The target is a secreted protein, or possibly one domain of it: MQTASALARPAHAQRTVDLEAEMAYWRQAHANGRLGRHGFSDYASLLKMGYDVYLAYPRATEAQLYRVLQESYHHLAPSLAVPWDEARWLVRHAWHHLQQSGRSH

The starting antibody Fv, with its heavy chain (HC) and light chain (LC) each numbered sequentially: VH: EVQLVQSGAEVKKPGESLKISCKGSGYSFTLYLIGWVRQMPGKGLEWMGIIDPDFSITRYSPSFQGQVTISADKSITTAYLQWSSLKASDTAMYYCARTSFLRSFGYWGQGTLVTVSS VL: DIVMTQTPLSSPVTLGQPASISCRSSQSLQLLYGINMLSWLQQRPGQPPRLLIYDASKRASGVPDRFSGSGAGTDFTLKISRVEAEDVGVYYCMQQLVLPVTFGGGTKVEIK

Here is the predicted structure of the unmutated complex.
């Protein structure tokens, strides 16, 4: 968790990452029926895993992040109720949403 | 500034119950997992389990399944490790540590020494 | 369960000399090429464990560069290029690829 990316990004104060706001956004999306039929705890686990991948490899391309996500899903979260096809779609949208949030003040 | 502060040392007798605590501060408690690690006197480290404190979802090591209860109260940013009936073999140092799916245990509590003897 | 085997069990070292600790896993810890879910922890006498190295070779924040990690797959090494008095303690490897998380048995580094 003490990655250089977490420390280095404050050199651009306009690009802070607010994961609490991201999780609040997705909780609201779930309450509005936009995520699917599983309980929010299952989606939240995927979102947290996806954000962990994103933050762990700050210089990775989206293709590289996707490969890390795929392996993480299969190795680290074998009991998740959400199937891989749904999980990868959700996490990709979460990364795009985070990137747009990180560019805002 | 990330800190995990554990409850103080305990001296107990076999058969007594115990609940020890781990209070997190300096970070968003519900975004990370808390793991518990046992270290028996003069021995190595043993992973006991983890909790997602947002939803109180736990995963136990098979060696500890049914032996302890891991829980959390996110409103006071605190995780717990609990025994219903202590045994002398539970004498050990117990650590909590913050982790996530990919990131290693980067932050550790100071430890809680539990001594169980007649 | 992935079994982690450390050698040596004890490494008495003359101050200023190098130390090398080996860790072998019963299964590959590779998540992807260049990514191995292997960490090294230091436990100084009377202290909690401290993260030194993650991803097999990356130093955690505040860890001096005399500590280096290498290896991939099933074979990993922690090196201390010049042992200092503050480096006395027990070192553990740890895998986080597959639950349950498992640790090596530890290597005690001490000044002789």

Every structure and every shift in binding described here comes from computation, not experiment.

Q: Is predicted binding impaired by HC F55D with HC L102D?

A: Yes, severely. In the parent (the best design so far), HC Phe55 in CDR-H2 rests against target Phe40, Ser41 and Ala44. HC Leu102 in CDR-H3 touches target Asp52, Val53 and Leu76, with a backbone hydrogen bond to that aspartate. The candidate has no reliable pose, but losing nonpolar contact and putting an acid beside target Asp52 are plausible costs.

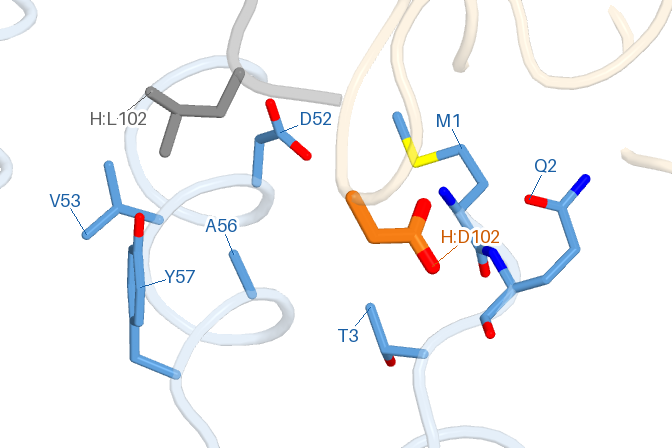
HC L102D overlaid on the parent's pose, with the old side chain gray, the new one orange, and target residues including Asp52, Val53 and Tyr57 blue. The close-ups each come from a single predicted structure, whose polar contacts are dashed; a bond that most other predictions lack is treated as absent in the text.

Q: Should HC F55S, HC L102Y and LC K58F go into the affinity-maturation round?

A: No; they are predicted to undermine binding badly, and the binder cannot be placed with confidence. Serine probably covers less of the target than HC Phe55, while tyrosine may be too bulky at HC 102. The parent's LC Lys58, in CDR-L2, only grazes target Tyr57.

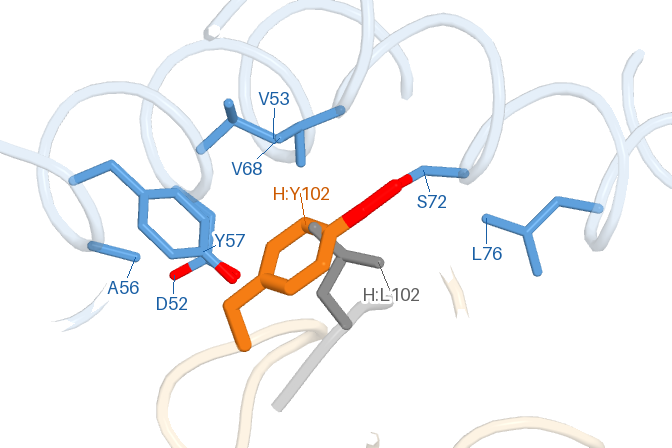
HC L102Y among target Asp52, Val53, Tyr57 and Leu76.

Q: Following HC Y32W and HC Y107W, how does the candidate compare with the parent?

A: It is predicted to bind comparably, so the parent stays. Neither position, in CDR-H1 and CDR-H3 respectively, keeps a steady contact with the target as tyrosine or tryptophan, which probably explains why larger rings add nothing.

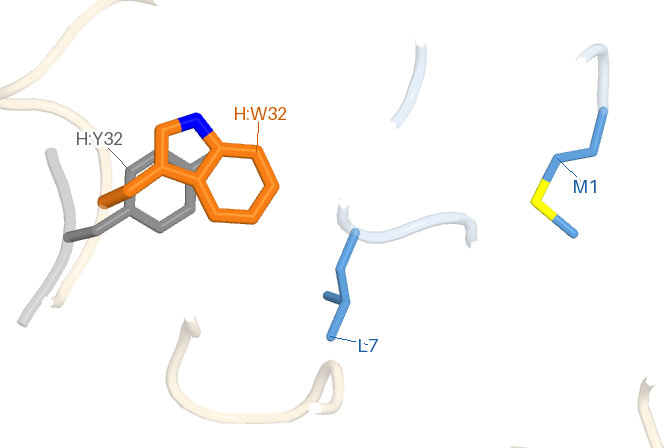
HC Y32W with target Met1 and Leu7.

Q: Which tag fits HC L31I with LC M37K: better, worse or tie?

A: Better, by prediction, and both swaps are carried forward. In CDR-H1, HC Leu31 touches only target Leu19, whereas isoleucine also reaches Glu20 and Met23 on that helix. In CDR-L1, LC Met37 has no lasting contact, but lysine hydrogen-bonds to target Tyr57. LC Asp55 gains a bond to the same tyrosine, and LC Val98 meets target His75. Either swap could account for the gain.

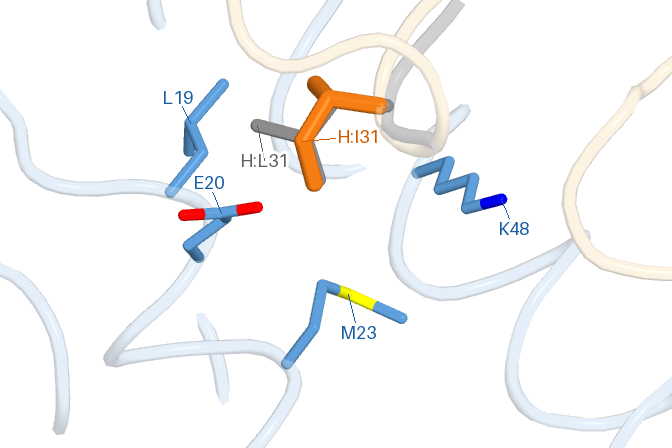
HC L31I with target Leu19, Glu20 and Met23.

Q: Should HC S28D with LC I35L and LC L97G be considered a gain-of-binding candidate?

A: No, it is expected to lose a great deal of binding, and no dependable pose emerges. The parent's HC Ser28 in CDR-H1 hydrogen-bonds to target Glu20, which an aspartate may repel. LC Ile35 leans on target Tyr57, and LC Leu97 brushes target His75 and Leu76; leucine could alter the former fit, while glycine could loosen CDR-L3.

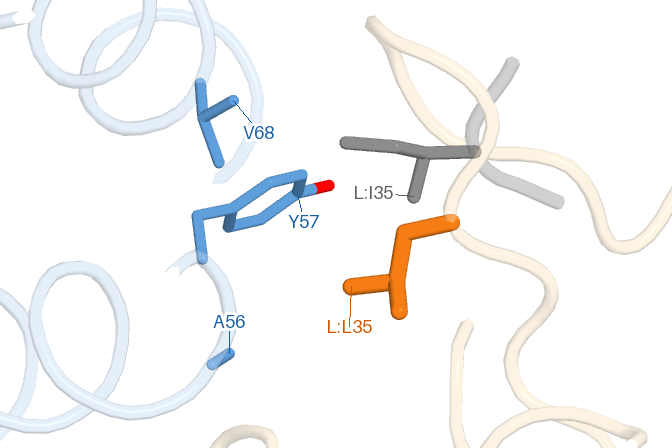
LC I35L with target Ala56, Tyr57 and Val68.

Q: Is the candidate with HC I57T, HC F101D and LC L31V a poorer binder than the parent?

A: Yes, far poorer as modelled, with no trustworthy placement. In the parent, HC Ile57 touches target Pro78 and LC Leu31 touches target Glu71. HC Phe101 lies against target Lys48, Met49 and Pro78, its backbone bonded to target Asp52. All the replacements are smaller, and another acid near that aspartate is a suspect.

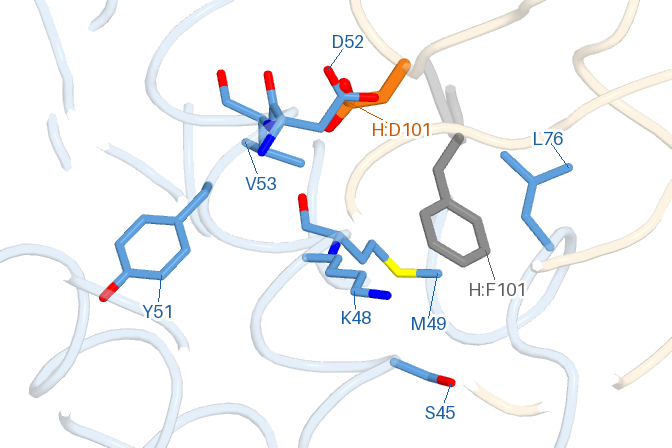
HC F101D overlaid on the parent's pose, with target Lys48, Met49 and Asp52.

Q: Is modelled binding impaired by HC L102R with LC L32D?

A: No, it is predicted to be preserved, and the parent stays. HC Arg102 keeps the backbone bond to target Asp52 but shifts its packing from target Asp52, Val53 and Tyr57 to Leu55 and Ala56. LC Leu32 touches target Gln64, Arg67 and Val68; aspartate instead forms a salt bridge with Arg67 and a backbone bond to target Glu71. HC Phe101 gains contacts while HC Ile31 and Ser100 lose some, so the changes may cancel.

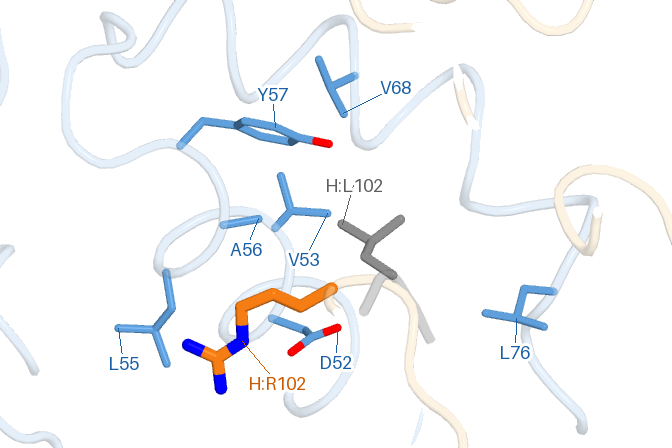
HC L102R with target Asp52, Val53, Leu55 and Ala56.

Q: Should HC S28K and LC K37Y go forward into affinity maturation?

A: No; computed binding drops sharply, leaving the pose uncertain. Lysine might seem a natural partner for target Glu20, but these swaps replace both the serine bonded to it and the lysine bonded to target Tyr57. Their costs cannot be separated.

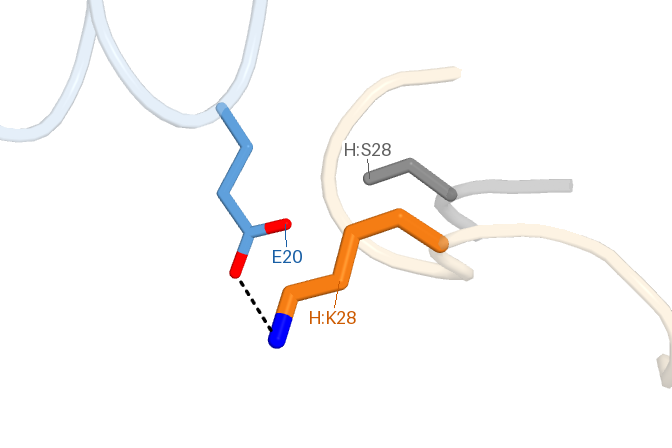
HC S28K with target Glu20.

Q: After HC I57K and HC R103L, how does binding compare with the parent's?

A: It is predicted to be far better, making this the new parent. HC 57, in CDR-H2, trades contact with target Pro78 for a salt bridge to target Asp42. HC 103, in CDR-H3, trades a salt bridge to target Asp52 for nonpolar contact with target Leu76. These pairings apparently outweigh the losses, which include hydrogen bonds from HC Ser100 to target Asp52 and from HC Arg59 to target Ala77.

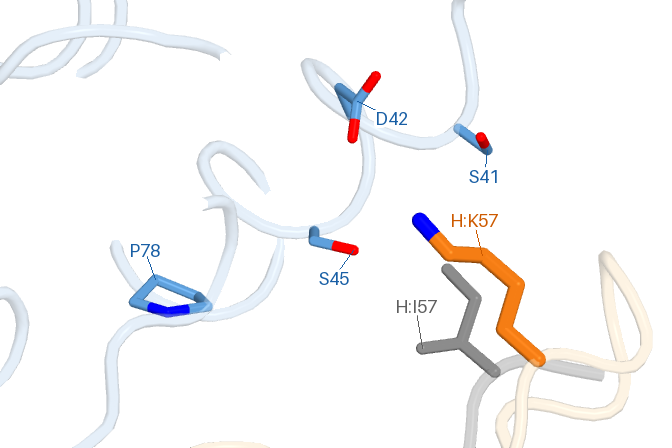
HC I57K with target Ser41, Asp42, Ser45 and Pro78.

Q: Is LC L31I with LC L97H best tagged better, worse or tie?

A: A predicted tie, so neither swap is kept. LC 31 still touches target Glu71, exchanges target His75 for Val68, and adds a backbone bond to target Arg67. LC His97 replaces leucine's packing against target His75 with a backbone bond to it and a hydrogen bond to target Glu71. The new bonds may merely repay the cost of displacing water.

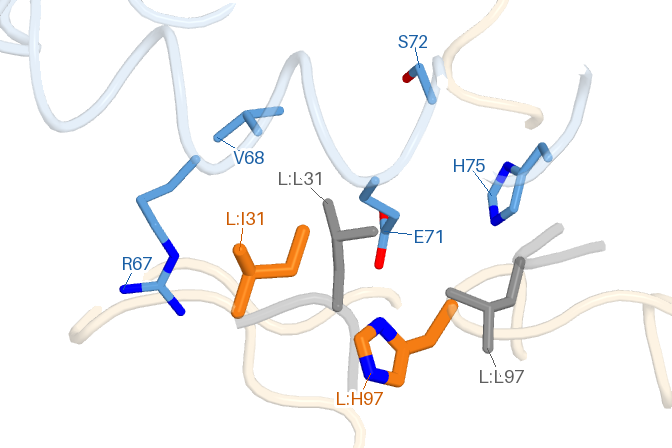
LC L31I and LC L97H with target Arg67, Val68, Glu71 and His75.

Q: Do HC Y27N, HC F55H and HC R59L make a gain-of-binding candidate?

A: No, the predicted loss is large. HC His55 retains phenylalanine's contacts with target Phe40, Ser41 and Ala44, but its more polar ring may suit them less. HC Leu59 cannot make arginine's hydrogen bond to the backbone of target Leu76 and only skims that area. HC Asn27 scarcely reaches target Glu20, while tyrosine has no steady partner. Despite some gains elsewhere, HC Ile31 loses target Met23, and LC Leu97 and Val98 lose target His75.

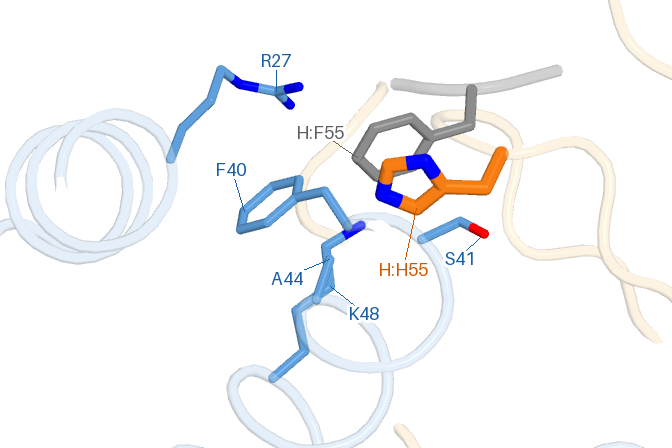
HC F55H with target Phe40, Ser41 and Ala44.

Q: Does HC S28R with LC K37V give a poorer binder than the parent?

A: Yes, much poorer by prediction, with no convincing pose. Valine cannot supply lysine's hydrogen bond to target Tyr57, and arginine may be too large to replace serine beside target Glu20. Again the two positions change together, so neither alone takes the blame.

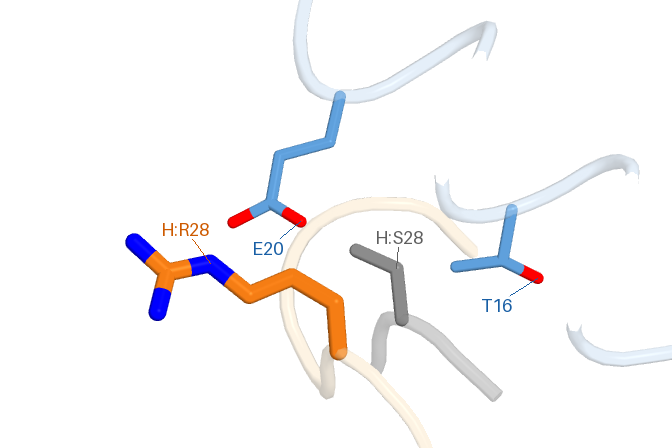
HC S28R with target Thr16 and Glu20.

Q: Is computed binding impaired by HC D54E, HC S100N and HC F101N?

A: Not at all; it is predicted to be enhanced, and this becomes the parent. HC Glu54 keeps the salt bridges to target Arg27 and Lys48, and HC Asn100 still touches target Asp52. HC Asn101 gives up target Ser45 but retains Lys48 and Met49, adding a side-chain hydrogen bond to target Asp52 alongside the backbone one. That bond may help, though no candidate isolates it. The gain comes even as HC Ser28 loses target Glu20.

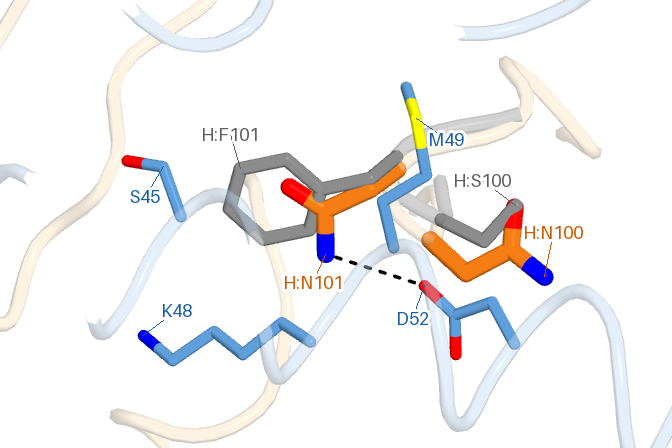
HC F101N and HC S100N with target Ser45, Lys48, Met49 and Asp52.

Q: Do HC K57S and LC K37W belong in the affinity-maturation round?

A: No; they are expected to weaken binding greatly, and the complex has no reliable arrangement. Serine cannot form the salt bridge from HC Lys57 to target Asp42, and bulky tryptophan seems unlikely to reproduce the bond from LC Lys37 to target Tyr57.

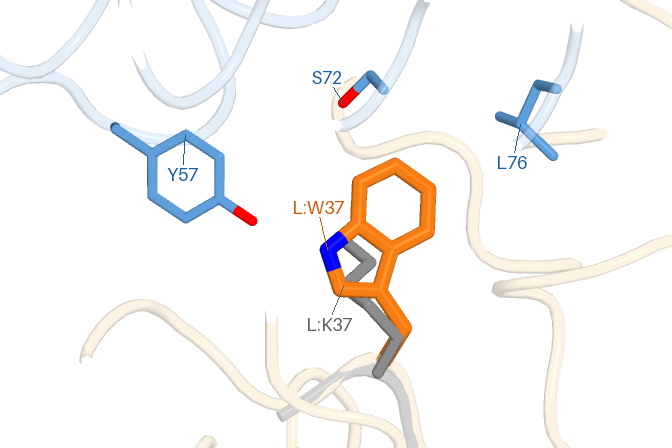
LC K37W overlaid on the parent's pose, with target Tyr57, Ser72 and Leu76.

Q: With HC L102W and LC I35Y, how does the candidate compare with the parent?

A: It is modelled to bind far worse, with no settled pose. The parent's HC Leu102 fits against target Met49, Asp52 and Val53, and LC Ile35 against target Tyr57. Large, rigid rings may crowd either site.

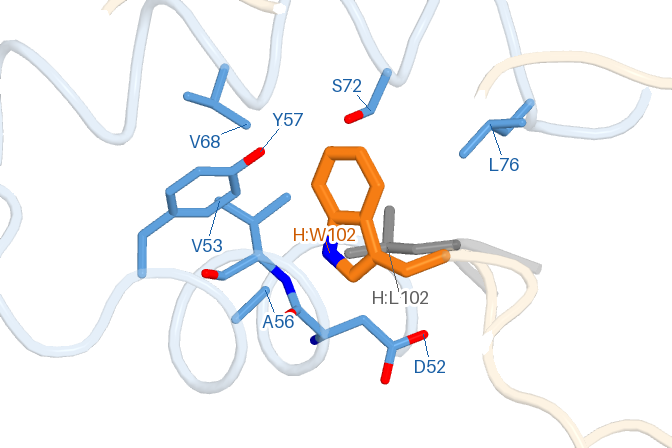
HC L102W with target Asp52, Val53, Ala56 and Tyr57.

The best design overall, predicted to bind far better than the start, carries HC L31I, D54E, I57K, S100N, F101N and R103L, plus LC M37K: VH: EVQLVQSGAEVKKPGESLKISCKGSGYSFTIYLIGWVRQMPGKGLEWMGIIDPEFSKTRYSPSFQGQVTISADKSITTAYLQWSSLKASDTAMYYCARTNNLLSFGYWGQGTLVTVSS VL: DIVMTQTPLSSPVTLGQPASISCRSSQSLQLLYGINKLSWLQQRPGQPPRLLIYDASKRASGVPDRFSGSGAGTDFTLKISRVEAEDVGVYYCMQQLVLPVTFGGGTKVEIK

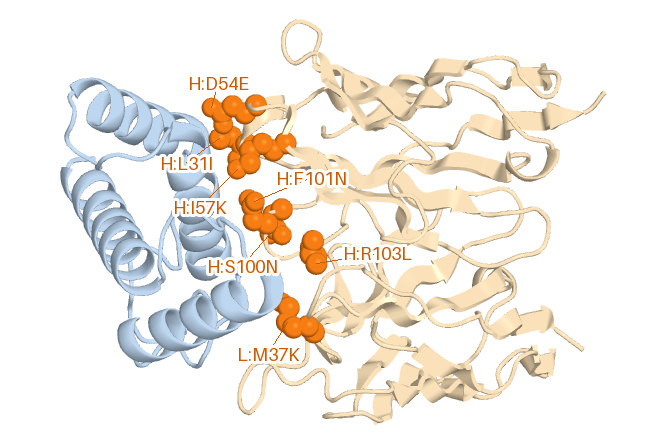
The whole final complex, with the target pale blue, the binder pale orange, and side chains that differ from the start as orange spheres.

The predictions favor a CDR-H3 that holds target Asp52 through neutral groups, with asparagines at HC 100 and 101, while leucines at HC 102 and 103 cover target Met49, Val53 and Leu76. In CDR-H2 they favor matched charges: acids at HC 52 and 54 for target Lys48, the latter also reaching target Arg27, and lysine at HC 57 for target Asp42. HC Phe55 covers the patch around target Phe40, and HC Arg59 bonds to the target backbone at Leu76 and Ala77.

Around this center, they favor aliphatic side chains: HC Ile31 on the target's Leu19 helix, LC Leu31 and Leu32 near target Glu71, and LC Leu97 and Val98 on target His75. Target Tyr57 takes packing from LC Ile35 and hydrogen bonds from LC Lys37 and Asp55.

Because the swaps come in groups, the cautions are inferences. The predictions argue against acids at HC 101 or 102, large rings at HC 102, polar replacements for HC Phe55, charges at HC 28, and giving up HC Lys57, HC Arg59 or LC Lys37.